Improving an Antibody Fv Against a RecA/RadA Recombinase: A Worked Example

The target is a RecA/RadA recombinase from Actinomycetes; the sequence used may be a single domain of it. The binder is an antibody Fv, a heavy and a light variable domain. All structures and binding outcomes here are computational estimates; none has been measured.

Target sequence: MATNEVFRDADHLTLPVAEGVKSGAPVTVGSLVGVAITDRADDGTATVRLKGASLLPVTGGGITQVGTPVYITSAGALNITATDNTLFGYALATKSSGSAEIPVRIAQV

Starting design: VH: QVQLQQSGAELVKPGASVKLSCKASGYTSIEYAMNWVRQRPEQGLEWIGWIISYIGLIQYNEKFKGKATLTTDTSSSTAYMQLSRLTSEDSAVYFCARWEFKTQSSYWGQGTLVTVSA VL: DIVMTQSPATLSVTPGDRVSLSCRASQSLIEFLHWYQQKSHESPRLLIKYATTLESGIPSRFSGSGSGSDFTLSINSVEPEDVGVYYCQNVFTGTKTFGAGTKLELK

Backbone model:
Amino acid sequence: MATNEVFRDADHLTLPVAEGVKSGAPVTVGSLVGVAITDRADDGTATVRLKGASLLPVTGGGITQVGTPVYITSAGALNITATDNTLFGYALATKSSGSAEIPVRIAQV
Amino acid sequence: QVQLQQSGAELVKPGASVKLSCKASGYTSIEYAMNWVRQRPEQGLEWIGWIISYIGLIQYNEKFKGKATLTTDTSSSTAYMQLSRLTSEDSAVYFCARWEFKTQSSYWGQGTLVTVSA
Amino acid sequence: DIVMTQSPATLSVTPGDRVSLSCRASQSLIEFLHWYQQKSHESPRLLIKYATTLESGIPSRFSGSGSGSDFTLSINSVEPEDVGVYYCQNVFTGTKTFGAGTKLELK
Repeated sequence: MATNEVFRDADHLTLPVAEGVKSGAPVTVGSLVGVAITDRADDGTATVRLKGASLLPVTGGGITQVGTPVYITSAGALNITATDNTLFGYALATKSSGSAEIPVRIAQV
Repeated sequence: QVQLQQSGAELVKPGASVKLSCKASGYTSIEYAMNWVRQRPEQGLEWIGWIISYIGLIQYNEKFKGKATLTTDTSSSTAYMQLSRLTSEDSAVYFCARWEFKTQSSYWGQGTLVTVSA
Repeated sequence: DIVMTQSPATLSVTPGDRVSLSCRASQSLIEFLHWYQQKSHESPRLLIKYATTLESGIPSRFSGSGSGSDFTLSINSVEPEDVGVYYCQNVFTGTKTFGAGTKLELK
């Protein structure tokens, strides 16, 4: 993260998001990943935070090490399977197999 | 086994601030979120927010932004919640509730009664 | 915020009854919902995590079902000690909102 950024609001951008996106949801916008911080508006956009970390719902197998890659499916679900999914970020806690809410650092693109 | 001990009851005047504490003993894992929950008399549970101290991450219920401030002191295994500009509507029992990430288990303190009275 | 609607508000039962408590969310939570029990003058206790997983130490007469936006807590044979208020909680995203609770009482 660069402290010399000319435009700090580039970490929070109003971007087109899928129908049904609500504040708090992990999202993709092309190659960008982030967390919506507003609900999807009537014009189809939401404000998306593209950095930092959030406590997020993650499914799938166990995580045994902090820093394990976390991926997002086309449906907006977070898991640890790379195949057919987009890198979303990195786990900041371990978890057993199954559903868990854990902190995740959003990947910088 | 984690045990949470909360600070004692508070009787305060409108406009005052109070700082509540929640001290953990037993299990020492840092991978947890400390939640705070309000329960007003004869009413349900209201989630205030959580803090994850080892990564410096905090989330507030928007209703409580500016009202509640969450902090921790890791050296004493104590979480704090400061409540500001108290009114009679803030009279309630306040719980701390620890969520352990590794086990996905919840541990609750005994609650602290705050009474705001003129 | 996600609205959590619990029904009924009060449920009067006889020991041995099978009961079901409903929780409906204003949007899909997938399975990211917890159930709590609060007995009089006590702190809440986690019963069911992630809609269906029984917390360690909770009697097997409790079970959870549902996904998406409709969830049910079931007690297959109510005991007198089960009297209290039952809350569901959104733990999917956003505000971790509780439902208003269902009070379980004996007839």

Binder residues carry the prefix H: (heavy) or L: (light), and target residues have none. Antibody numbering simply runs along each chain.

The starting design sits on a largely nonpolar patch of the target with polar edges. On the heavy chain, H:F101 packs against L55, A93, I102 and P103, H:W50 lies on L55, and H:I55 covers L92 and P103. H:Y54 hydrogen-bonds to the backbone of L92, and H:E31 bonds to T94. On the light chain, L:F32 and L:F92 rest on P57, L:Y50 packs on S99 and A100 while bonding to the backbone of E101, and L:K96 forms a salt bridge with E101. Each design below modifies the current lead, the best design so far.

1. The first design makes three heavy-chain substitutions: E to Q at position H:31, W to F at H:50 and K to S at H:102. Predicted affinity rises, and all three are carried forward. H:Q31 still packs on A93 and bonds to the backbone of T94, but loses the bond to the T94 side chain. H:F50 keeps its place on L55, and H:S102, like the lysine before it, only grazes T94 and S96. These contacts do not explain the gain, and the three changes cannot be separated.

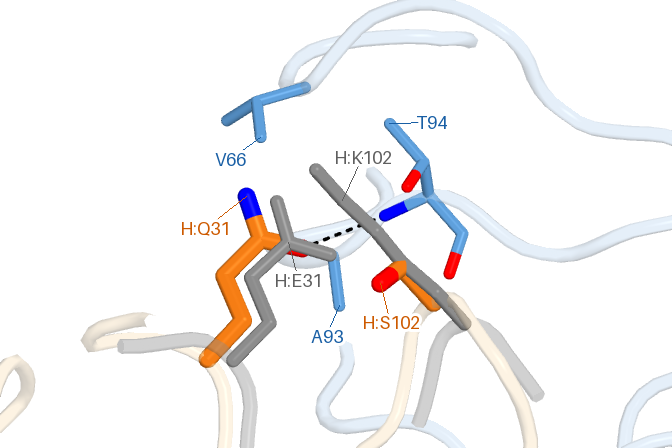
E to Q at H:31 and K to S at H:102, near target residues V66, A93 and T94, with old side chains gray, new ones orange and the target blue. Throughout, dashed lines are the polar contacts of just the one model drawn; the discussion ignores those that don't recur across predictions.

2. The next design combines Y to V at position H:54 with Q to R at L:27. Predicted binding is much weaker, so the current lead stays. H:Y54 had bonded to the backbone of L92; H:V54 has no lasting contact with the target. L:R27 packs more fully on K22 than the glutamine did, though two positive charges are unlikely to favor each other. The lost tyrosine bond probably contributes, but the pair was tested together.

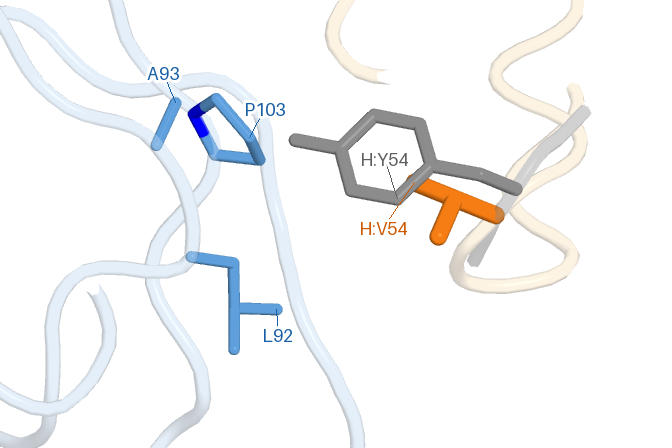
Y to V at H:54, beside target residues L92, A93 and P103.

3. Here I becomes L at position H:55 and F becomes G at L:32. The pair is predicted to destabilize the complex severely, and neither change is kept. H:I55 had covered L92 and P103, while L:F32 had packed across P57, V58, T59, S99 and A100. Neither replacement can be placed reliably in the model. Glycine has no side chain to fill the space left by phenylalanine, a likely part of the loss, though the leucine may also matter.

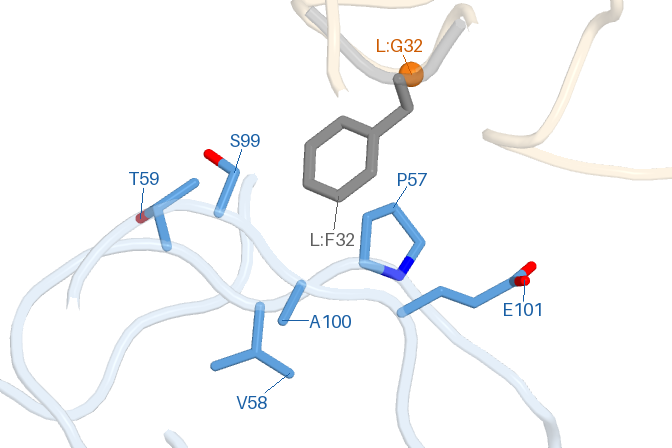
F to G at L:32, with target residues P57, V58, T59, S99, A100 and E101.

4. This design tests position L:32 alone, with F to Y. Predicted affinity falls, and phenylalanine remains in the lead. L:Y32 keeps its packing on P57 but gives up V58, T59, S99 and A100, and L:E31 no longer packs on S99. New heavy-chain contacts, including a bond from H:Q104 to the backbone of E101, do not make up the difference. The added hydroxyl probably suits this mostly nonpolar contact less well.

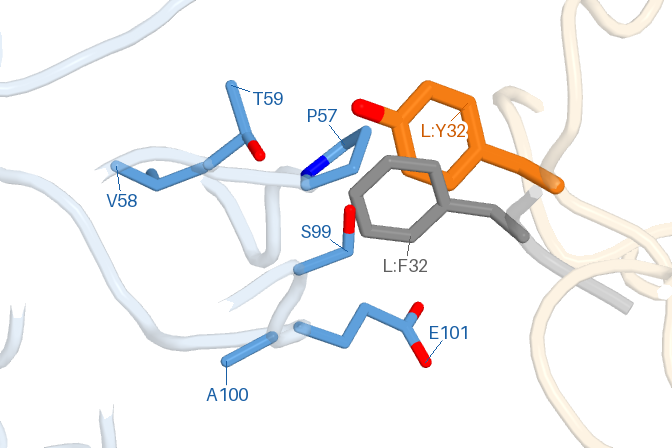
F to Y at L:32, with target residues P57, V58, T59, S99, A100 and E101.

5. Three substitutions arrive together: I to L at position H:55, T to V at L:93 and K to S at L:96. Predicted binding is far weaker, and the lead is unchanged. Before, H:I55 packed on L92 and P103, L:T93 on G24 and P57, and L:K96 paired with E101. The model places none of the three new side chains with confidence. Serine carries no charge to pair with E101, which may account for part of the drop; the design cannot apportion it.

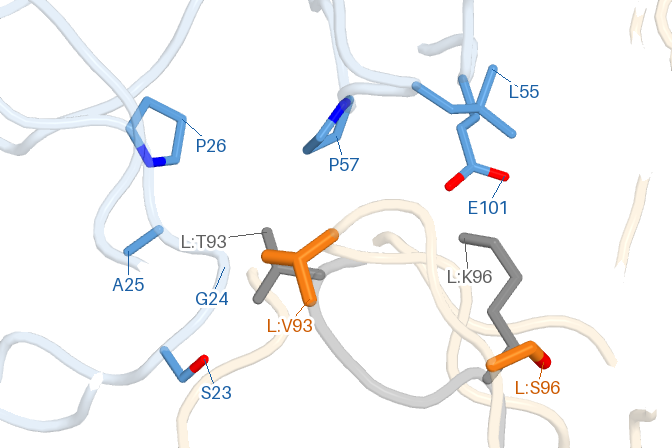
T to V at L:93 and K to S at L:96, near target residues S23, G24, A25, P26, L55, P57 and E101.

6. A single substitution, I to R at position L:30, comes next. It is predicted to stabilize the complex, and arginine joins the lead. The isoleucine made no steady contact with the target; the arginine lightly touches P57, T59 and A77. Its greater length may let it reach them, but such slight contacts explain the gain only in part.

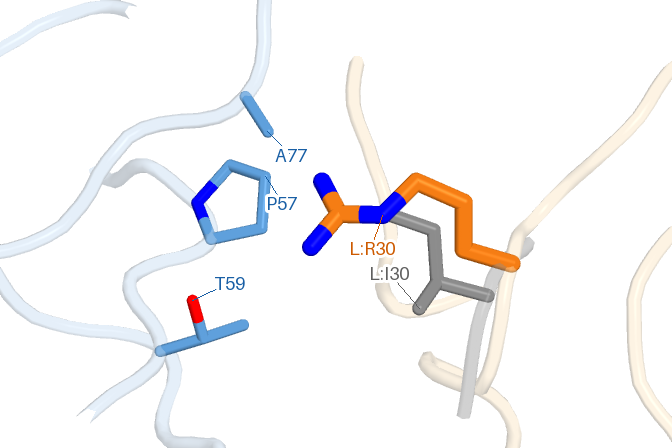
I to R at L:30, close to target residues P57, T59 and A77.

7. This design pairs F to W at position L:32 with G to F at L:94. Predicted binding is essentially unchanged, and the lead stands. L:W32 retains the contacts of phenylalanine with P57, T59, S99 and A100 and adds V58 and E101. L:F94 packs on S23, G24, V35 and I37, where glycine had only brushed the first two. Against these gains, L:T93 loses G24 and P57, and L:E31 loses its packing on S99. The larger aromatic surface may be offset by those losses.

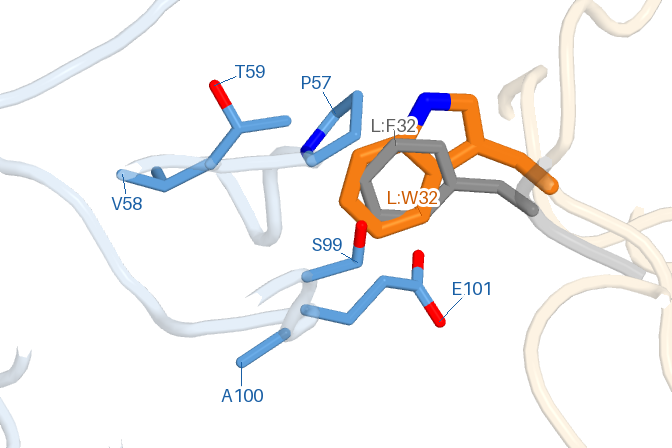
F to W at L:32, with target residues P57, V58, T59, S99, A100 and E101.

8. Position H:50 returns from F to W, together with Q to G at H:104. Predicted affinity is higher, and both changes enter the lead. H:W50 packs on L55, just as H:F50 did. H:Q104 had packed on A100, and H:G104 makes no steady contact. Meanwhile the backbone of H:S102 gains hydrogen bonds to both the backbone and the side chain of S96, while L:T93 loses its packing on G24 and P57. The new bonds may help, but the design does not show which substitution matters.

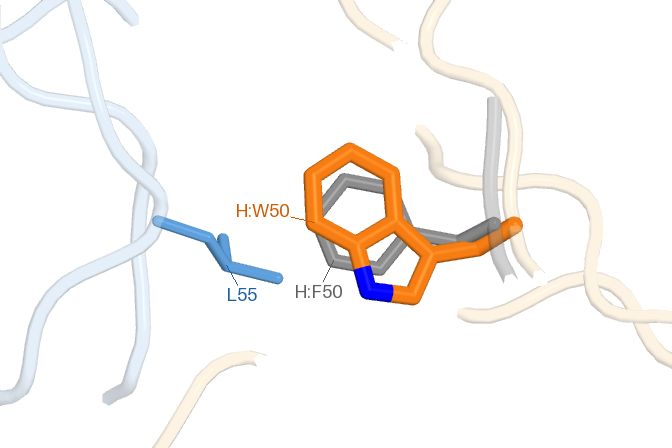
F to W at H:50, against target residue L55.

9. Now F becomes W at position H:101 and Y becomes A at L:50. Predicted binding drops sharply, and the pair is set aside. H:F101 had packed against L55, A93, I102 and P103; L:Y50 had packed on S99 and A100 and bonded to the backbone of E101. Neither new side chain has a dependable position. Alanine is too small to replace the tyrosine's contacts, and tryptophan may be too bulky for the phenylalanine's site, but their effects are not separated.

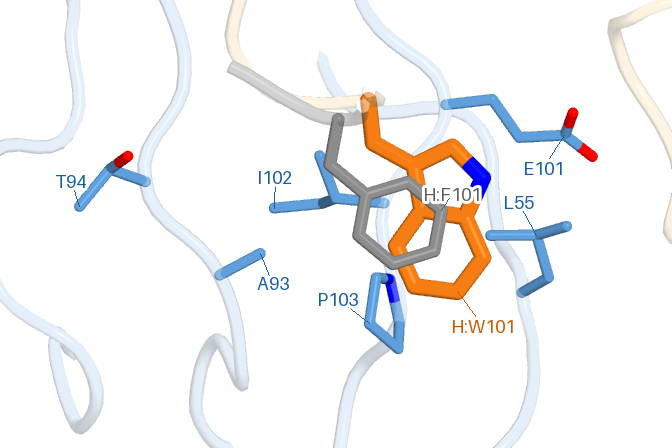
F to W at H:101, laid onto the earlier design's pose, with target residues L55, A93, T94, E101, I102 and P103.

10. This design carries Y to F at position H:54 and Y to N at L:50. It is predicted to destabilize the complex strongly, so both tyrosines stay. H:F54 only skims L92 and P103 and cannot replace the lost bond to the backbone of L92. L:N50 packs on S99 and bonds to its backbone, but gives up A100 and the backbone of E101. Asparagine is smaller and lacks an aromatic ring, a plausible contributor alongside the change at H:54.

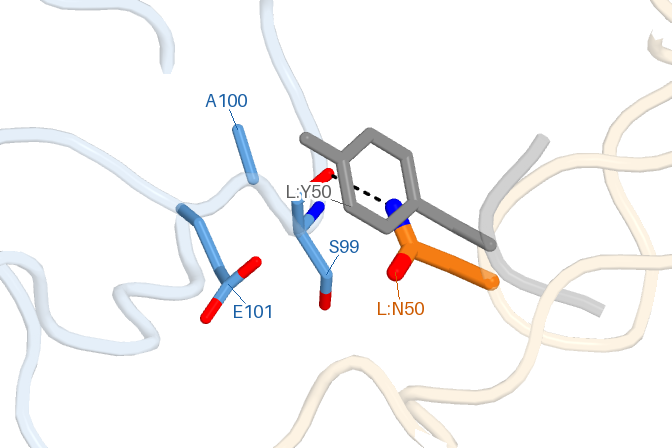
Y to N at L:50, beside target residues S99, A100 and E101.

11. Two light-chain aromatics change: Y to F at position L:50 and F to Y at L:92. Predicted affinity is about the same, and the lead is retained. L:F50 still packs on S99 and A100 but loses the bond to the backbone of E101. L:Y92 stays on P57, and L:Q27 now packs on K22. Keeping an aromatic ring at both positions probably preserves most of what matters, although one change could be masking the other.

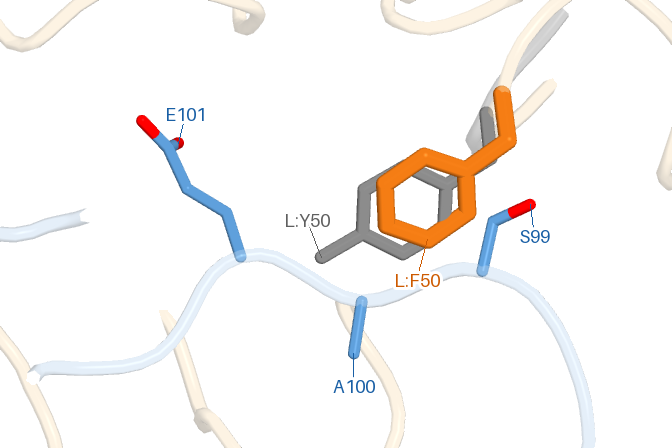
Y to F at L:50, beside target residues S99, A100 and E101.

12. Neighboring heavy-chain residues change here, Y to F at position H:54 and I to E at H:55. Predicted binding is reduced, and neither substitution is adopted. H:F54 packs on L92 without the former backbone bond. H:E55 holds no steady contact, where isoleucine had packed on L92 and P103. A charged side chain is poorly suited to that nonpolar contact, which likely adds to the loss.

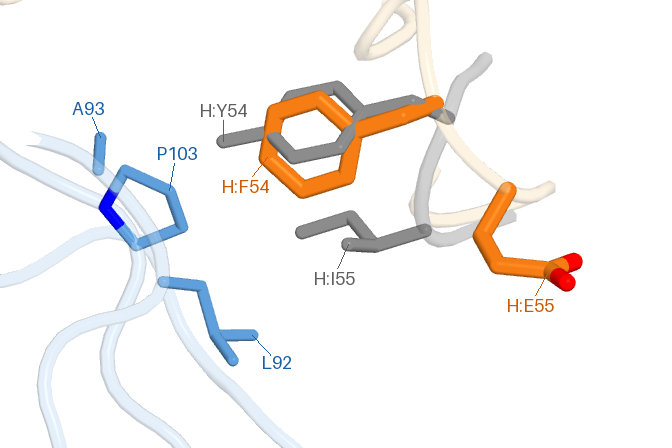
Y to F at H:54 and I to E at H:55, near target residues L92, A93 and P103.

13. One substitution is tested alone: K to T at position L:96. Predicted affinity falls steeply, and lysine is kept. L:K96 forms a salt bridge with E101, whereas the threonine has no trustworthy placement. Threonine is uncharged and cannot restore that pairing, the likeliest reason for the loss.

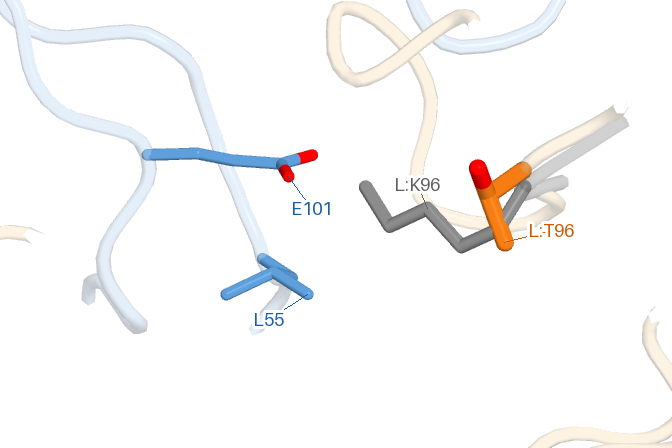
K to T at L:96, laid onto the earlier design's pose, with target residues L55 and E101.

14. The next pair is Y to V at position H:54 and E to H at L:31. The complex is predicted to be far less stable, and the lead does not change. H:V54 again makes no lasting contact in place of the bond to the backbone of L92. L:H31 keeps both the hydrogen bond to S99 and the packing on it. The listed contacts therefore point toward H:54, without clearing the histidine.

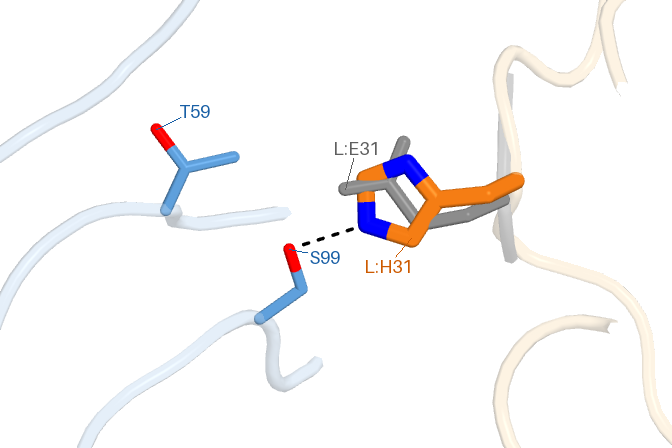
E to H at L:31, near target residues T59 and S99.

15. This design joins I to F at position H:52 with W to Y at H:99. Predicted binding is much poorer, and both original residues remain. H:F52 packs on P103, where isoleucine had touched L55 only lightly. H:Y99 still packs on E101 and adds a bond to its backbone. However, H:I55 loses L92 and P103. The larger ring at H:52 may disturb that neighbor, though the smaller one at H:99 could also be responsible.

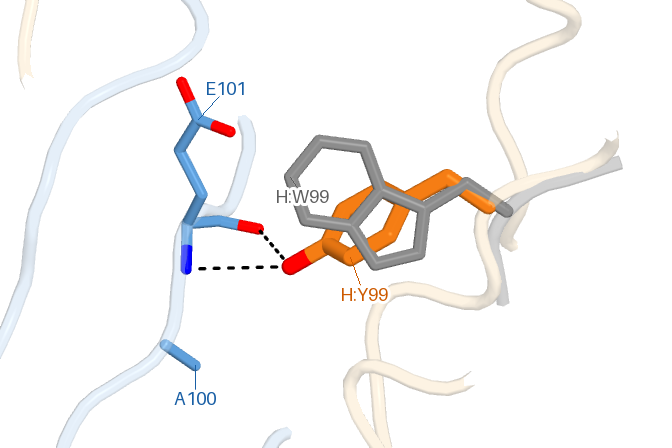
W to Y at H:99, beside target residues A100 and E101.

The best design overall is the lead established by the eighth design. It differs from the start by Q at H:31, S at H:102, G at H:104 and R at L:30, with W back at H:50. Its predicted binding is far stronger than that of the starting design.

Best design: VH: QVQLQQSGAELVKPGASVKLSCKASGYTSIQYAMNWVRQRPEQGLEWIGWIISYIGLIQYNEKFKGKATLTTDTSSSTAYMQLSRLTSEDSAVYFCARWEFSTGSSYWGQGTLVTVSA VL: DIVMTQSPATLSVTPGDRVSLSCRASQSLREFLHWYQQKSHESPRLLIKYATTLESGIPSRFSGSGSGSDFTLSINSVEPEDVGVYYCQNVFTGTKTFGAGTKLELK

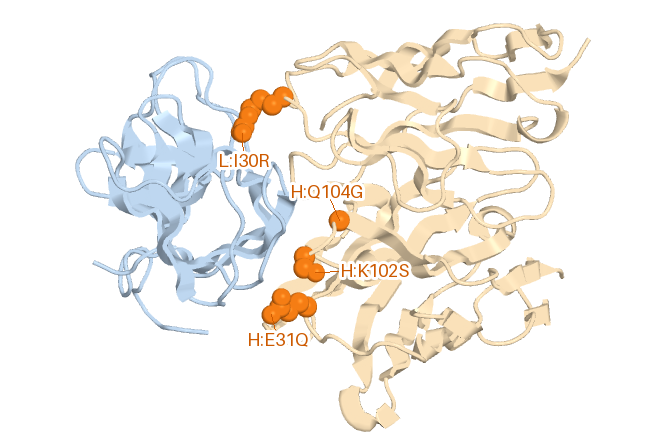
The whole complex, with the target pale blue, the binder pale orange and the side chains that differ from the start shown as orange spheres.

What this target wants from a binder is, on these predictions, nonpolar and aromatic packing framed by a few well-placed polar contacts. The clearest single-residue evidence is at L:96, where the predictions favor lysine facing E101 and disfavor uncharged threonine. At L:32 they favor phenylalanine over tyrosine; tryptophan appears tolerable, though it was tested with another change, and glycine is best avoided. At L:30 arginine is favored over isoleucine, for reasons the contacts only partly show.

Other lessons are less certain because substitutions came together. An aromatic residue at L:50 seems important, with phenylalanine perhaps able to stand in for tyrosine, while alanine and asparagine appear only in much weaker designs. Tyrosine at H:54 looks worth keeping for its bond to the backbone of L92, since every design with valine or phenylalanine there fares worse. Isoleucine at H:55 suits L92 and P103; neither leucine nor glutamate appears in an improved design. Phenylalanine at H:101 is the safer choice over tryptophan, and H:I52 and H:W99 are best left alone unless tested separately. At H:50 either tryptophan or phenylalanine can pack on L55.

The predictions also favor the combination of glutamine at H:31, serine at H:102 and glycine at H:104, without revealing what each contributes. Above all, they advise against removing the charge facing E101 or shrinking the aromatic side chains that cover P57, S99 and A100.